Researcher: How does a small protein grip a surface where flexible positive side chains surround a few greasy ones and a run of exposed backbone? That is the problem posed by this site on a thiol:disulfide interchange protein from Flavobacteriaceae.

The target is: MRTLILIAAIVFSSFSFSQKTLKNVSLQTLEGKLITMKSMLTNEVTVLSLWSTKCAPCKKKLNAISKVYENWKNDTGVKFYAVSIDNTSEKNKIKSLVKSGNWNFDVLLDGDKNLRKALGVRMVPLTLVIKNNKIVYREAGYSKNSKQKLYKAIKKYSTARSYASL

The starting minibinder is: DELERIRRQMERFERYLERYRRRMNRREARRALRRQMRELERMFREYMRRNGLGGIKFQFDDDEDDDEEYLENNLNFYQELYERLRQ

Modelled complex:
């Protein structure tokens, strides 16, 4: 009985949280180029980190990620995008933060609110791990264990580590 | 408990969303819905803070003309967040 209850709970939770397919929305690069979600998503694991210039925990998270991203990329092939929810008028402030933080990942802008509306997002920081066009991990907020949990999710869904042989 | 209070507030938000739909997006119904949404966000923020889940900064959405699709996706987002926090 206890085992059947646990299995039923797991199955029910899976149906309630079925992995949602991402809508093919457009984002902007900091240079103003439009880029689609479809063109960003490859066979590798993709991370979208939603942030705002006015969000101190977001910037703390992105600063921490920048210190480990090259190692994560080499280990797993992950592609990390920091997606700003700021208005397009904040583009210069975003560029300044990227420069001062030495952020080595790609930074995009959801200034037209396309991604935010598709996700229904009103809070940052928000971290999404995407594999095969589906959200496979989601974390709202940033705490001391967040970096470890994110890396564990990235490794769980990554392909074999043969990156150096490419 | 705290998660049960959040669940009940999500049910209130859903009822206000249905009320908003039936009233054909009238200004009063939209304002009432946004109040319920903000209360839900406050409850999530407090719960996550008390449980060591991070310093979340809510970006206030001052786009009061957001369409029904955004509001539905917003409800779905909080439902998914609730289910993850419950596990």
């Amino acid at each position: 009985m206890r085992t059947l209850i646990l299995i039923a709970a797991i199955v029910f939770s899976s149906f309630s949280f079925s992995q949602k397919t991402l809508k093919n929305v457009s984002l902007q690069t900091l240079e103003g180029k439009l880029i689609t979600m479809k063109s960003m998503l490859t066979n590798e694991v993709t991370v979208l980190s939603l942030w705002s210039t006015k969000c101190a925990p977001c910037k703390k998270k992105l600063n921490a990620i920048s210190k480990v991203y090259e190692n994560w990329k080499n280990d797993t092939g992950v592609k990390f995008y920091a997606v700003s929810i700021d208005n397009t008028s904040e583009k210069n402030k975003i560029k300044s933060l990227v420069k001062s933080g030495n952020w080595n990942f790609d930074v995009l802008l959801d200034g037209d609110k396309n991604l935010r509306k598709a996700l229904g997002v009103r809070m940052v920081p928000l971290t999404l791990v995407i594999k095969n066009n589906k959200i496979v991990y989601r974390e709202a907020g940033y705490s001391k264990n967040s970096k470890q949990k994110l890396y564990k999710a990235i490794k769980k869904y990554s392909t074999a580590r043969s990156y150096a042989s490419l | 408990d705290e998660l049960e209070r959040i669940r009940r507030q999500m049910e209130r938000f859903e009822r206000y969303l249905e009320r908003y739909r039936r009233r054909m997006n009238r200004r009063e119904a939209r304002r009432a819905l946004r109040r319920q949404m903000r209360e839900l966000e406050r409850m999530f923020r407090e719960y996550m803070r008390r449980n060591g889940l991070g310093g979340i900064k809510f970006q206030f959405d001052d786009d009061e003309d957001d369409d029904e699709e955004y509001l539905e996706n917003n409800l779905n987002f909080y439902q998914e967040l609730y289910e993850r926090l419950r596990q």

Modeller: Every structure and binding verdict here is computed rather than measured. A binder loop hydrogen-bonds to the target's backbone, flanked by the binder's second and third helices. Each mutant is compared with the incumbent, the best design so far, and swaps always refer to binder residues.

Researcher: Is Phe58→Leu + Glu69→Asp expected to keep, gain or lose binding?

Modeller: It is likely to lose binding. Loop residue Phe58 rested on target Met123, and Glu69, in the third helix, formed a salt bridge with target Lys23. Shorter side chains may fall short of both partners, but the mutant's placement is uncertain.

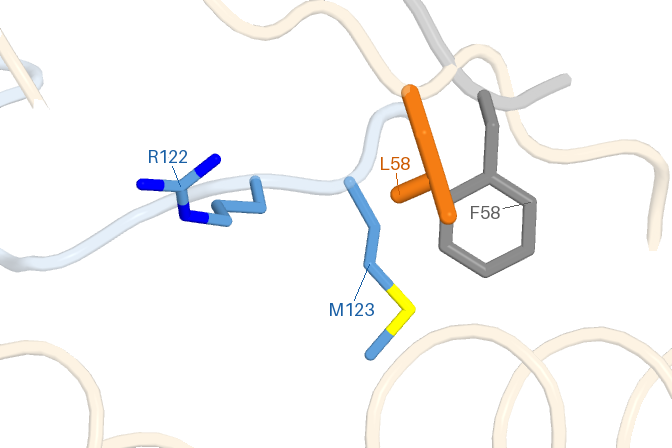
Phe58→Leu is shown beside target Arg122 and Met123, with the old side chain gray, the new one orange and target residues blue. In every panel, a dashed line is a polar contact in that particular model; the text follows the consensus of the predictions, so the two can differ.

Researcher: Is Asn73→Leu + Asn74→Thr a gain or a loss?

Modeller: Seemingly neither, by prediction. These third-helix asparagines hydrogen-bonded to the target backbone at Lys117, Ala118 and Gly120. Leu73 instead leans on target Lys117, and Thr74 on Arg122. The binder shifts, and new backbone bonds from its loop may offset the losses.

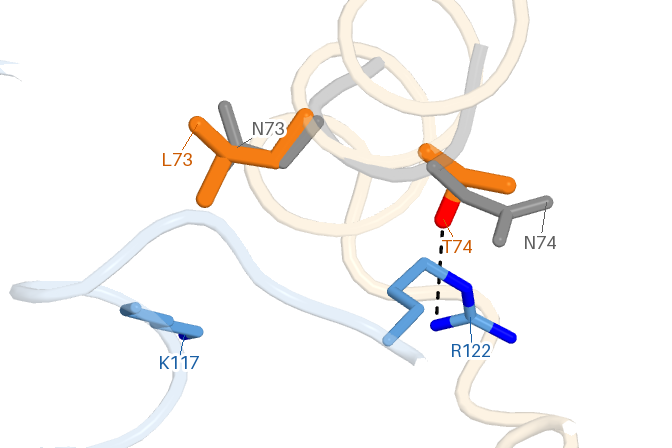
Asn73→Leu + Asn74→Thr is shown with target Lys117 and Arg122, the old binder overlaid on the new pose.

Researcher: Does Asn74→Asp + Tyr82→Leu do anything to binding?

Modeller: Yes, predicted binding weakens sharply, with no reliable docking. Aspartate lacks the amide hydrogen that Asn74 probably offered target Gly120, and its charge could be costly to bury. Tyr82, further along the helix, had no steady contact.

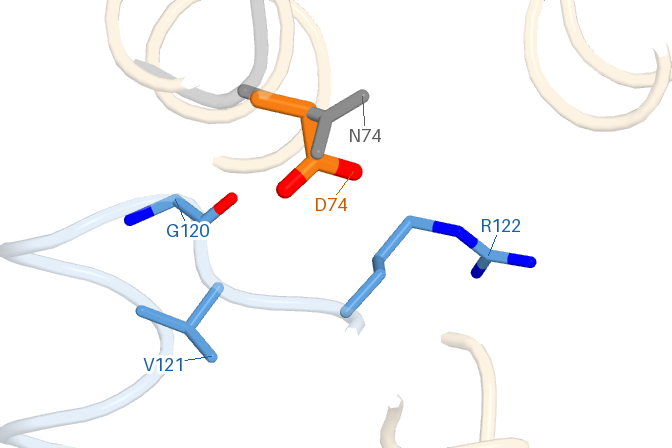
Asn74→Asp is overlaid on the earlier pose beside target Gly120, Val121 and Arg122.

Researcher: Is Asn73→Leu + Glu83→Ala likely to strengthen binding?

Modeller: No, it probably weakens it greatly, and the arrangement is unresolved. Leucine cannot make Asn73's side-chain hydrogen bonds, yet it was tolerated alongside Thr74. Glu83, late in the third helix, had no regular partner, so contacts explain this poorly.

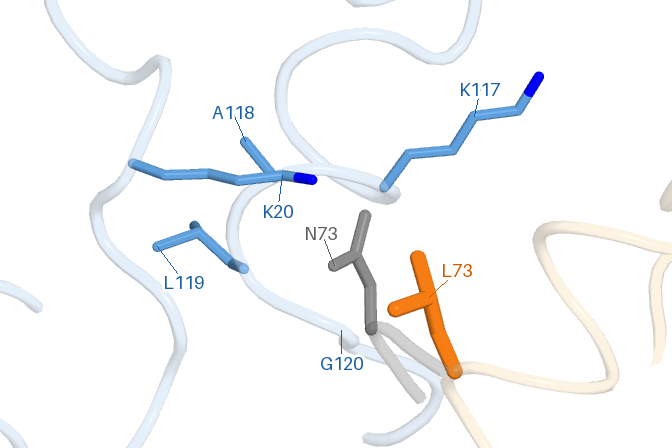
Asn73→Leu is shown near target Lys117, Ala118 and Gly120.

Researcher: How does Arg38→Glu + Ile56→Tyr affect recognition?

Modeller: Predicted recognition suffers. The second-helix swap removes a like charge near target Arg122, but Glu38 finds no partner. In the loop, Tyr56 touches target Met123 and Gly141 as isoleucine did. Binder Met48 leaves target Ala140 and Asn73 loses a hydrogen bond, which may contribute.

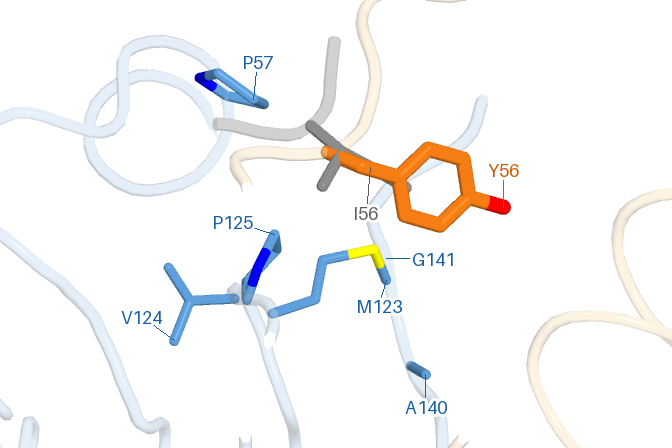
Ile56→Tyr is shown near target Met123, Ala140 and Gly141.

Researcher: Should Phe58→Leu + Asn74→Lys + Leu81→Gln keep, gain or lose binding?

Modeller: It is expected to lose a great deal, with no trustworthy placement. Phe58 and the third helix's Leu81 both covered target Met123, and their replacements are smaller or more polar. Lys74 would also bring positive charge toward target Arg122.

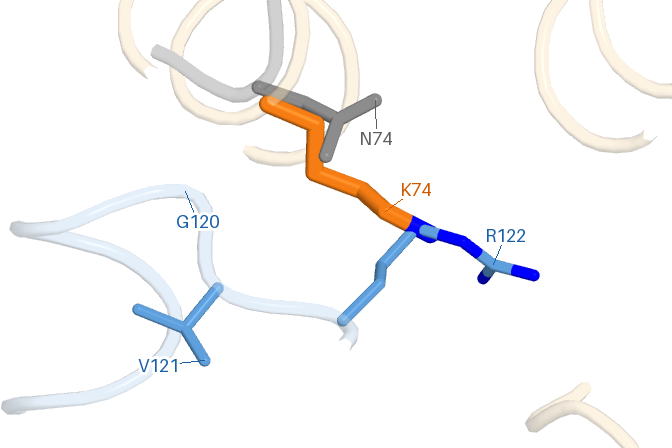
Asn74→Lys is overlaid on the earlier pose beside target Gly120, Val121 and Arg122.

Researcher: Gain or loss for Asn74→Val + Tyr82→Phe?

Modeller: A predicted gain, making this the incumbent. Val74 gives up the hydrogen bond but still nestles against target Gly120 and Arg122, suggesting that a compact, uncharged shape suffices. Phe82 stays out of steady contact, though it may contribute indirectly. The binder shifts, adding backbone bonds from its Lys57 to target Tyr142 and its Gln59 to target Val124.

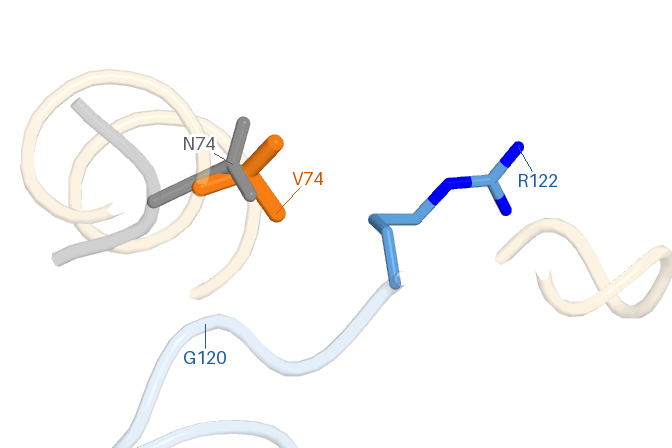
Asn74→Val is shown with target Gly120 and Arg122.

Researcher: Does Phe77→Tyr + Arg84→Glu change binding?

Modeller: Yes, the prediction is much weaker, and the docking is unclear. Phe77, in the third helix, lay against target Met123, where a hydroxyl may fit poorly. Glu84 removes a like charge near target Arg138, which ought to help, but the pair fails regardless.

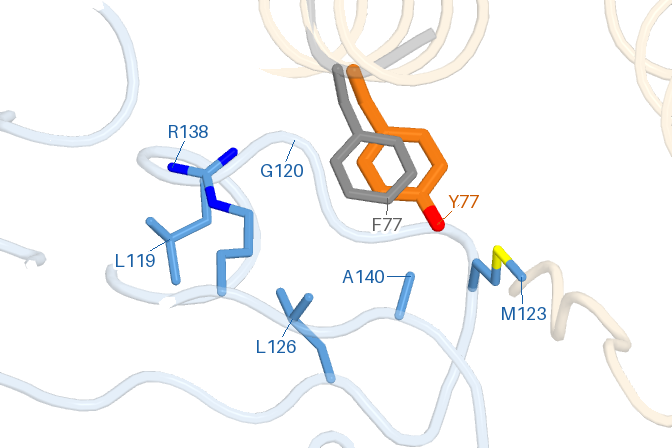
Phe77→Tyr is overlaid on the earlier pose near target Met123, Leu126 and Arg138.

Researcher: Is Gln59→Arg + Asn73→Leu likely to strengthen it?

Modeller: No, a large loss is predicted, without a settled placement. Loop residue Gln59 touched target Cys55 and bonded to the backbone of Lys54 and Val124. Arginine may be repelled by this positive surface, while Leu73 forfeits a hydrogen bond to target Lys117.

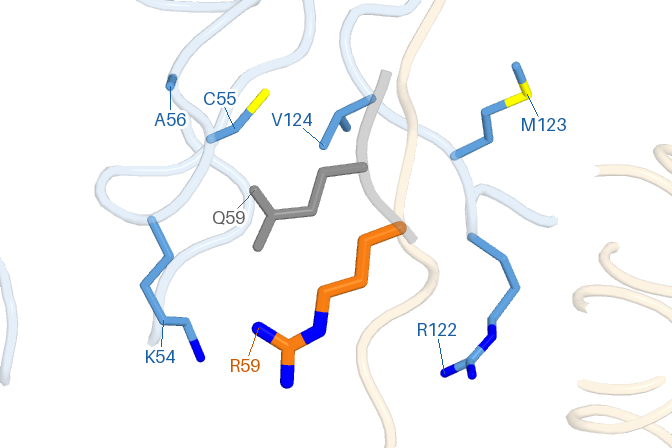
Gln59→Arg is overlaid on the earlier pose near target Lys54, Cys55 and Val124.

Researcher: What does Glu41→Asp + Asp61→Ser do to recognition?

Modeller: Modelled recognition suffers badly, leaving the position in doubt. Glu41, in the second helix, paired with target Arg122. Loop residue Asp61 paired with target Arg116 and also touched Ile85 and Arg122. Shortening one acid and removing the other plausibly undermines both salt bridges.

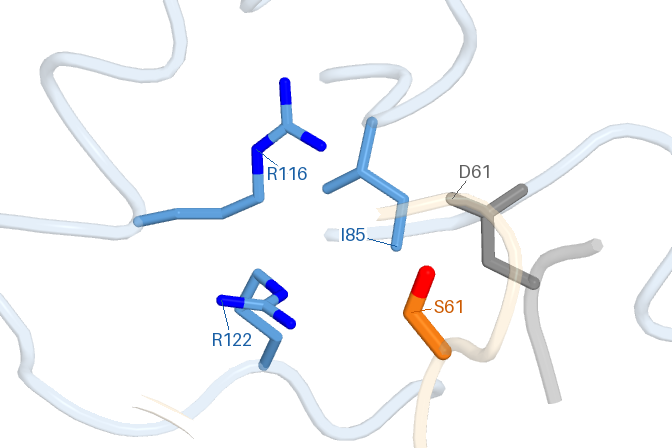
Asp61→Ser is shown with target Ile85, Arg116 and Arg122.

Researcher: Will Phe58→Asp + Phe77→Pro keep, gain or lose binding?

Modeller: It is likely to lose heavily, and no convincing complex emerges. Both rings touching target Met123 disappear. Aspartate is a poor partner for methionine, and proline may disrupt the binder's helix.

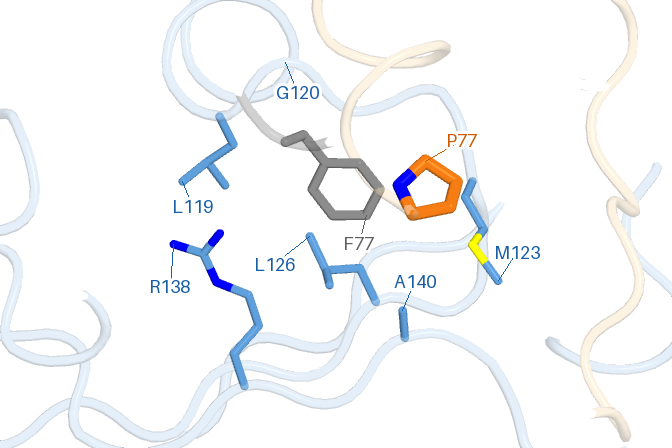
Phe77→Pro is overlaid on the earlier pose near target Met123, Leu126 and Arg138.

Researcher: Is Gly54→Ser + Gln59→Phe + Arg84→Glu a gain or a loss?

Modeller: Seemingly a gain in the prediction, so it becomes the incumbent. The binder shifts, and Phe59 leaves glutamine's old partners for target Ile85, Arg116, Val121, Arg122 and Met123, whose hydrocarbon portions should suit a ring. Glu84 touches target Glu139 and hydrogen-bonds to the backbone of Ala140. Loop residue Ser54 grazes target Pro57 and Tyr142, where glycine made no steady contact. The credit cannot be divided.

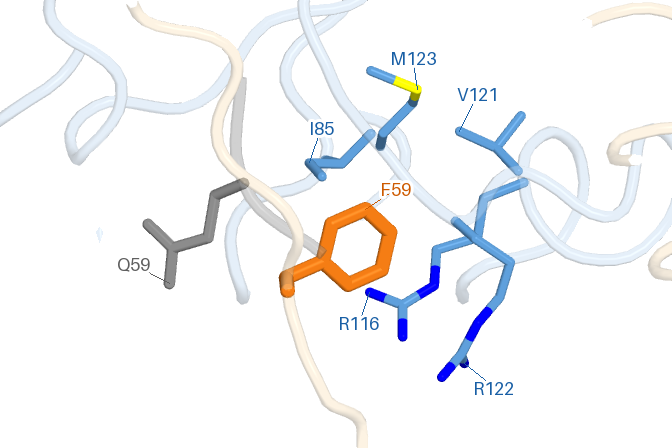
Gln59→Phe is shown with target Ile85, Arg116, Val121, Arg122 and Met123, the old binder overlaid on the new pose.

Researcher: Does Phe58→Val + Asn76→Phe matter for binding?

Modeller: Yes, expected binding drops steeply, and the docking becomes unreliable. Valine offers target Met123 less surface than phenylalanine did. Asn76, in the third helix, had no steady contact, but a ring there could also interfere.

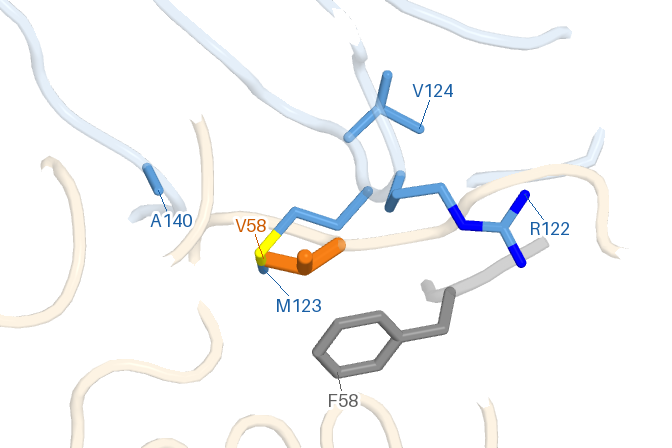
Phe58→Val is overlaid on the earlier pose near target Arg122, Met123 and Val124.

Researcher: Is Ile56→Tyr + Glu83→Leu likely to strengthen binding?

Modeller: No, it is probably neutral. Tyr56 keeps target Met123 but loses Gly141, and Leu83 finds target Phe12. Binder Gly55 gains a backbone bond to target Tyr142, while Glu41 and Met48 lose packing contacts. The changes appear to cancel.

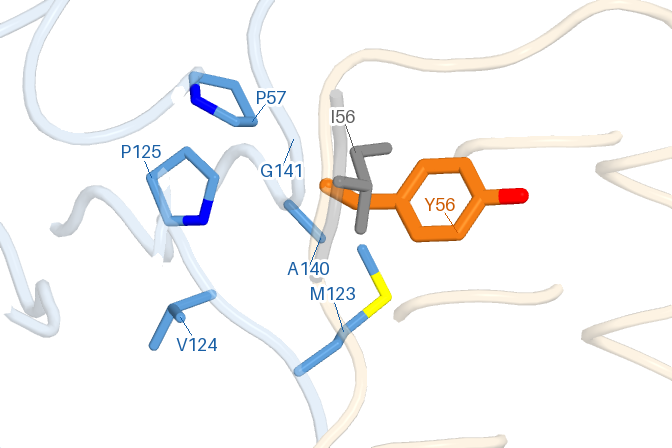
Ile56→Tyr is shown near target Met123, Pro125 and Gly141.

Researcher: How does recognition fare with Asn76→Ser + Phe77→Tyr + Leu81→Met?

Modeller: It suffers in the prediction, despite new contacts. Ser76 hydrogen-bonds to target Lys20, and Met81 settles against Met123 and Ala140, which leucine only brushed. Tyr77 bonds to the backbone of target Met123 but stops packing against it and Leu126. Binder Lys57 also loses its backbone bond to target Val124. The additions may not repay those losses.

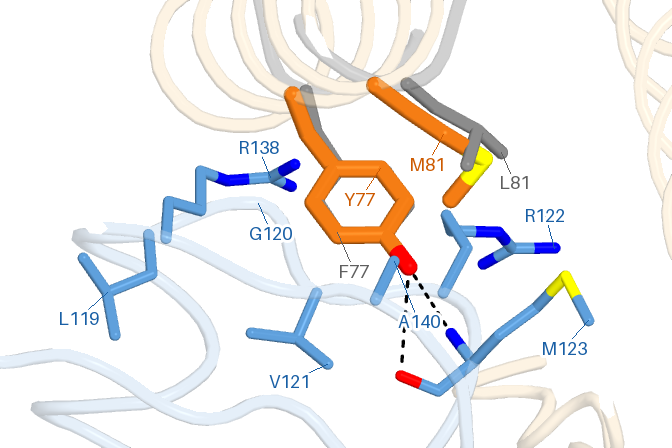
Phe77→Tyr + Leu81→Met is shown near target Met123, Arg138 and Ala140.

Researcher: Is Phe58→Arg + Leu81→Phe expected to keep, gain or lose binding?

Modeller: It is likely to lose a lot, and it docks differently. Arg58 abandons target Met123 and just skims Ser143. Phe81 does reach Met123, but apparently cannot stand in for the loop's ring.

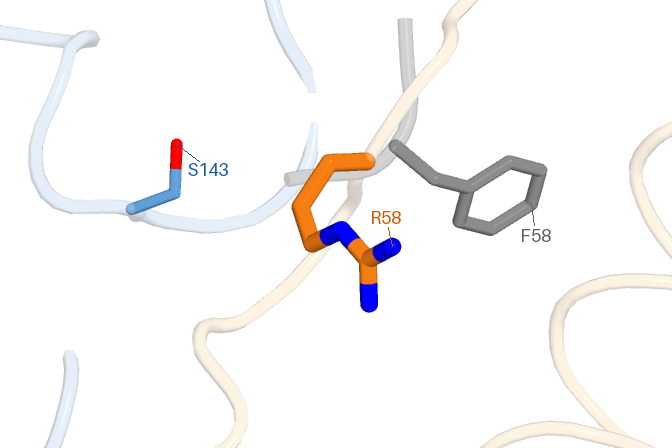
Phe58→Arg is shown with target Ser143, the old binder overlaid on the new pose.

Researcher: Gain or loss for Ile56→Gly + Glu64→Ile?

Modeller: A computed gain, giving a new incumbent. Gly56 only brushes target Met123 and Gly141, which isoleucine pressed against, and may let the loop relax. Further along the loop, Ile64 trades salt bridges with target Lys113 and Arg116 for packing against those residues and Lys117, presumably along their hydrocarbon stems. Either swap could be responsible.

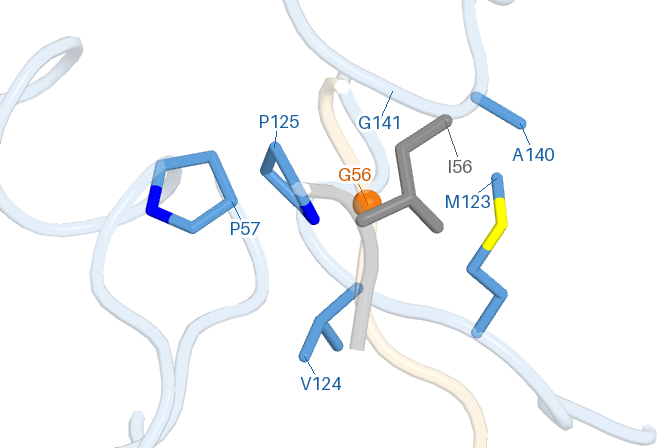
Ile56→Gly is shown near target Pro57, Met123, Pro125 and Gly141.

Researcher: Which design is best overall?

Modeller: That last one, predicted to bind far better than the start, with a confidently modelled interface. It carries Gly54→Ser + Ile56→Gly + Gln59→Phe + Glu64→Ile + Asn74→Val + Tyr82→Phe + Arg84→Glu.

Its sequence is: DELERIRRQMERFERYLERYRRRMNRREARRALRRQMRELERMFREYMRRNGLSGGKFFFDDDIDDDEEYLENVLNFYQELFEELRQ

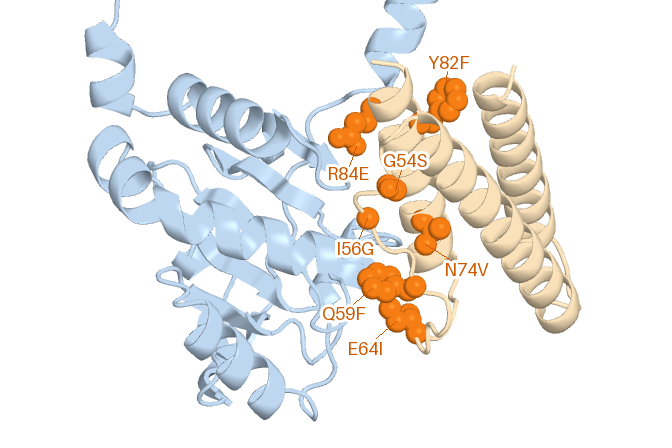
The final complex shows the target in pale blue and the binder in pale orange, with side chains that differ from the start as orange spheres.

Researcher: What does this target want from a binder?

Modeller: The predictions favor hydrophobic cover around target Arg122 and Met123, supplied by phenylalanines at binder positions 58, 59 and 77, with compact valine at 74. Binder residues 55, 57 and 59 provide backbone bonds to target Tyr142, Val124 and Arg122, while Asn73 adds side-chain hydrogen bonds. Binder acids at 41, 62, 63 and 69 meet the surrounding positive charges, though isoleucine at 64 suggests that those side chains welcome packing too.

The predictions discourage replacing Phe58 or Phe77, placing a charge at 74 or arginine at 59, and trimming the acids that face the target's arginines. Because the swaps came in groups, each of these preferences remains an inference.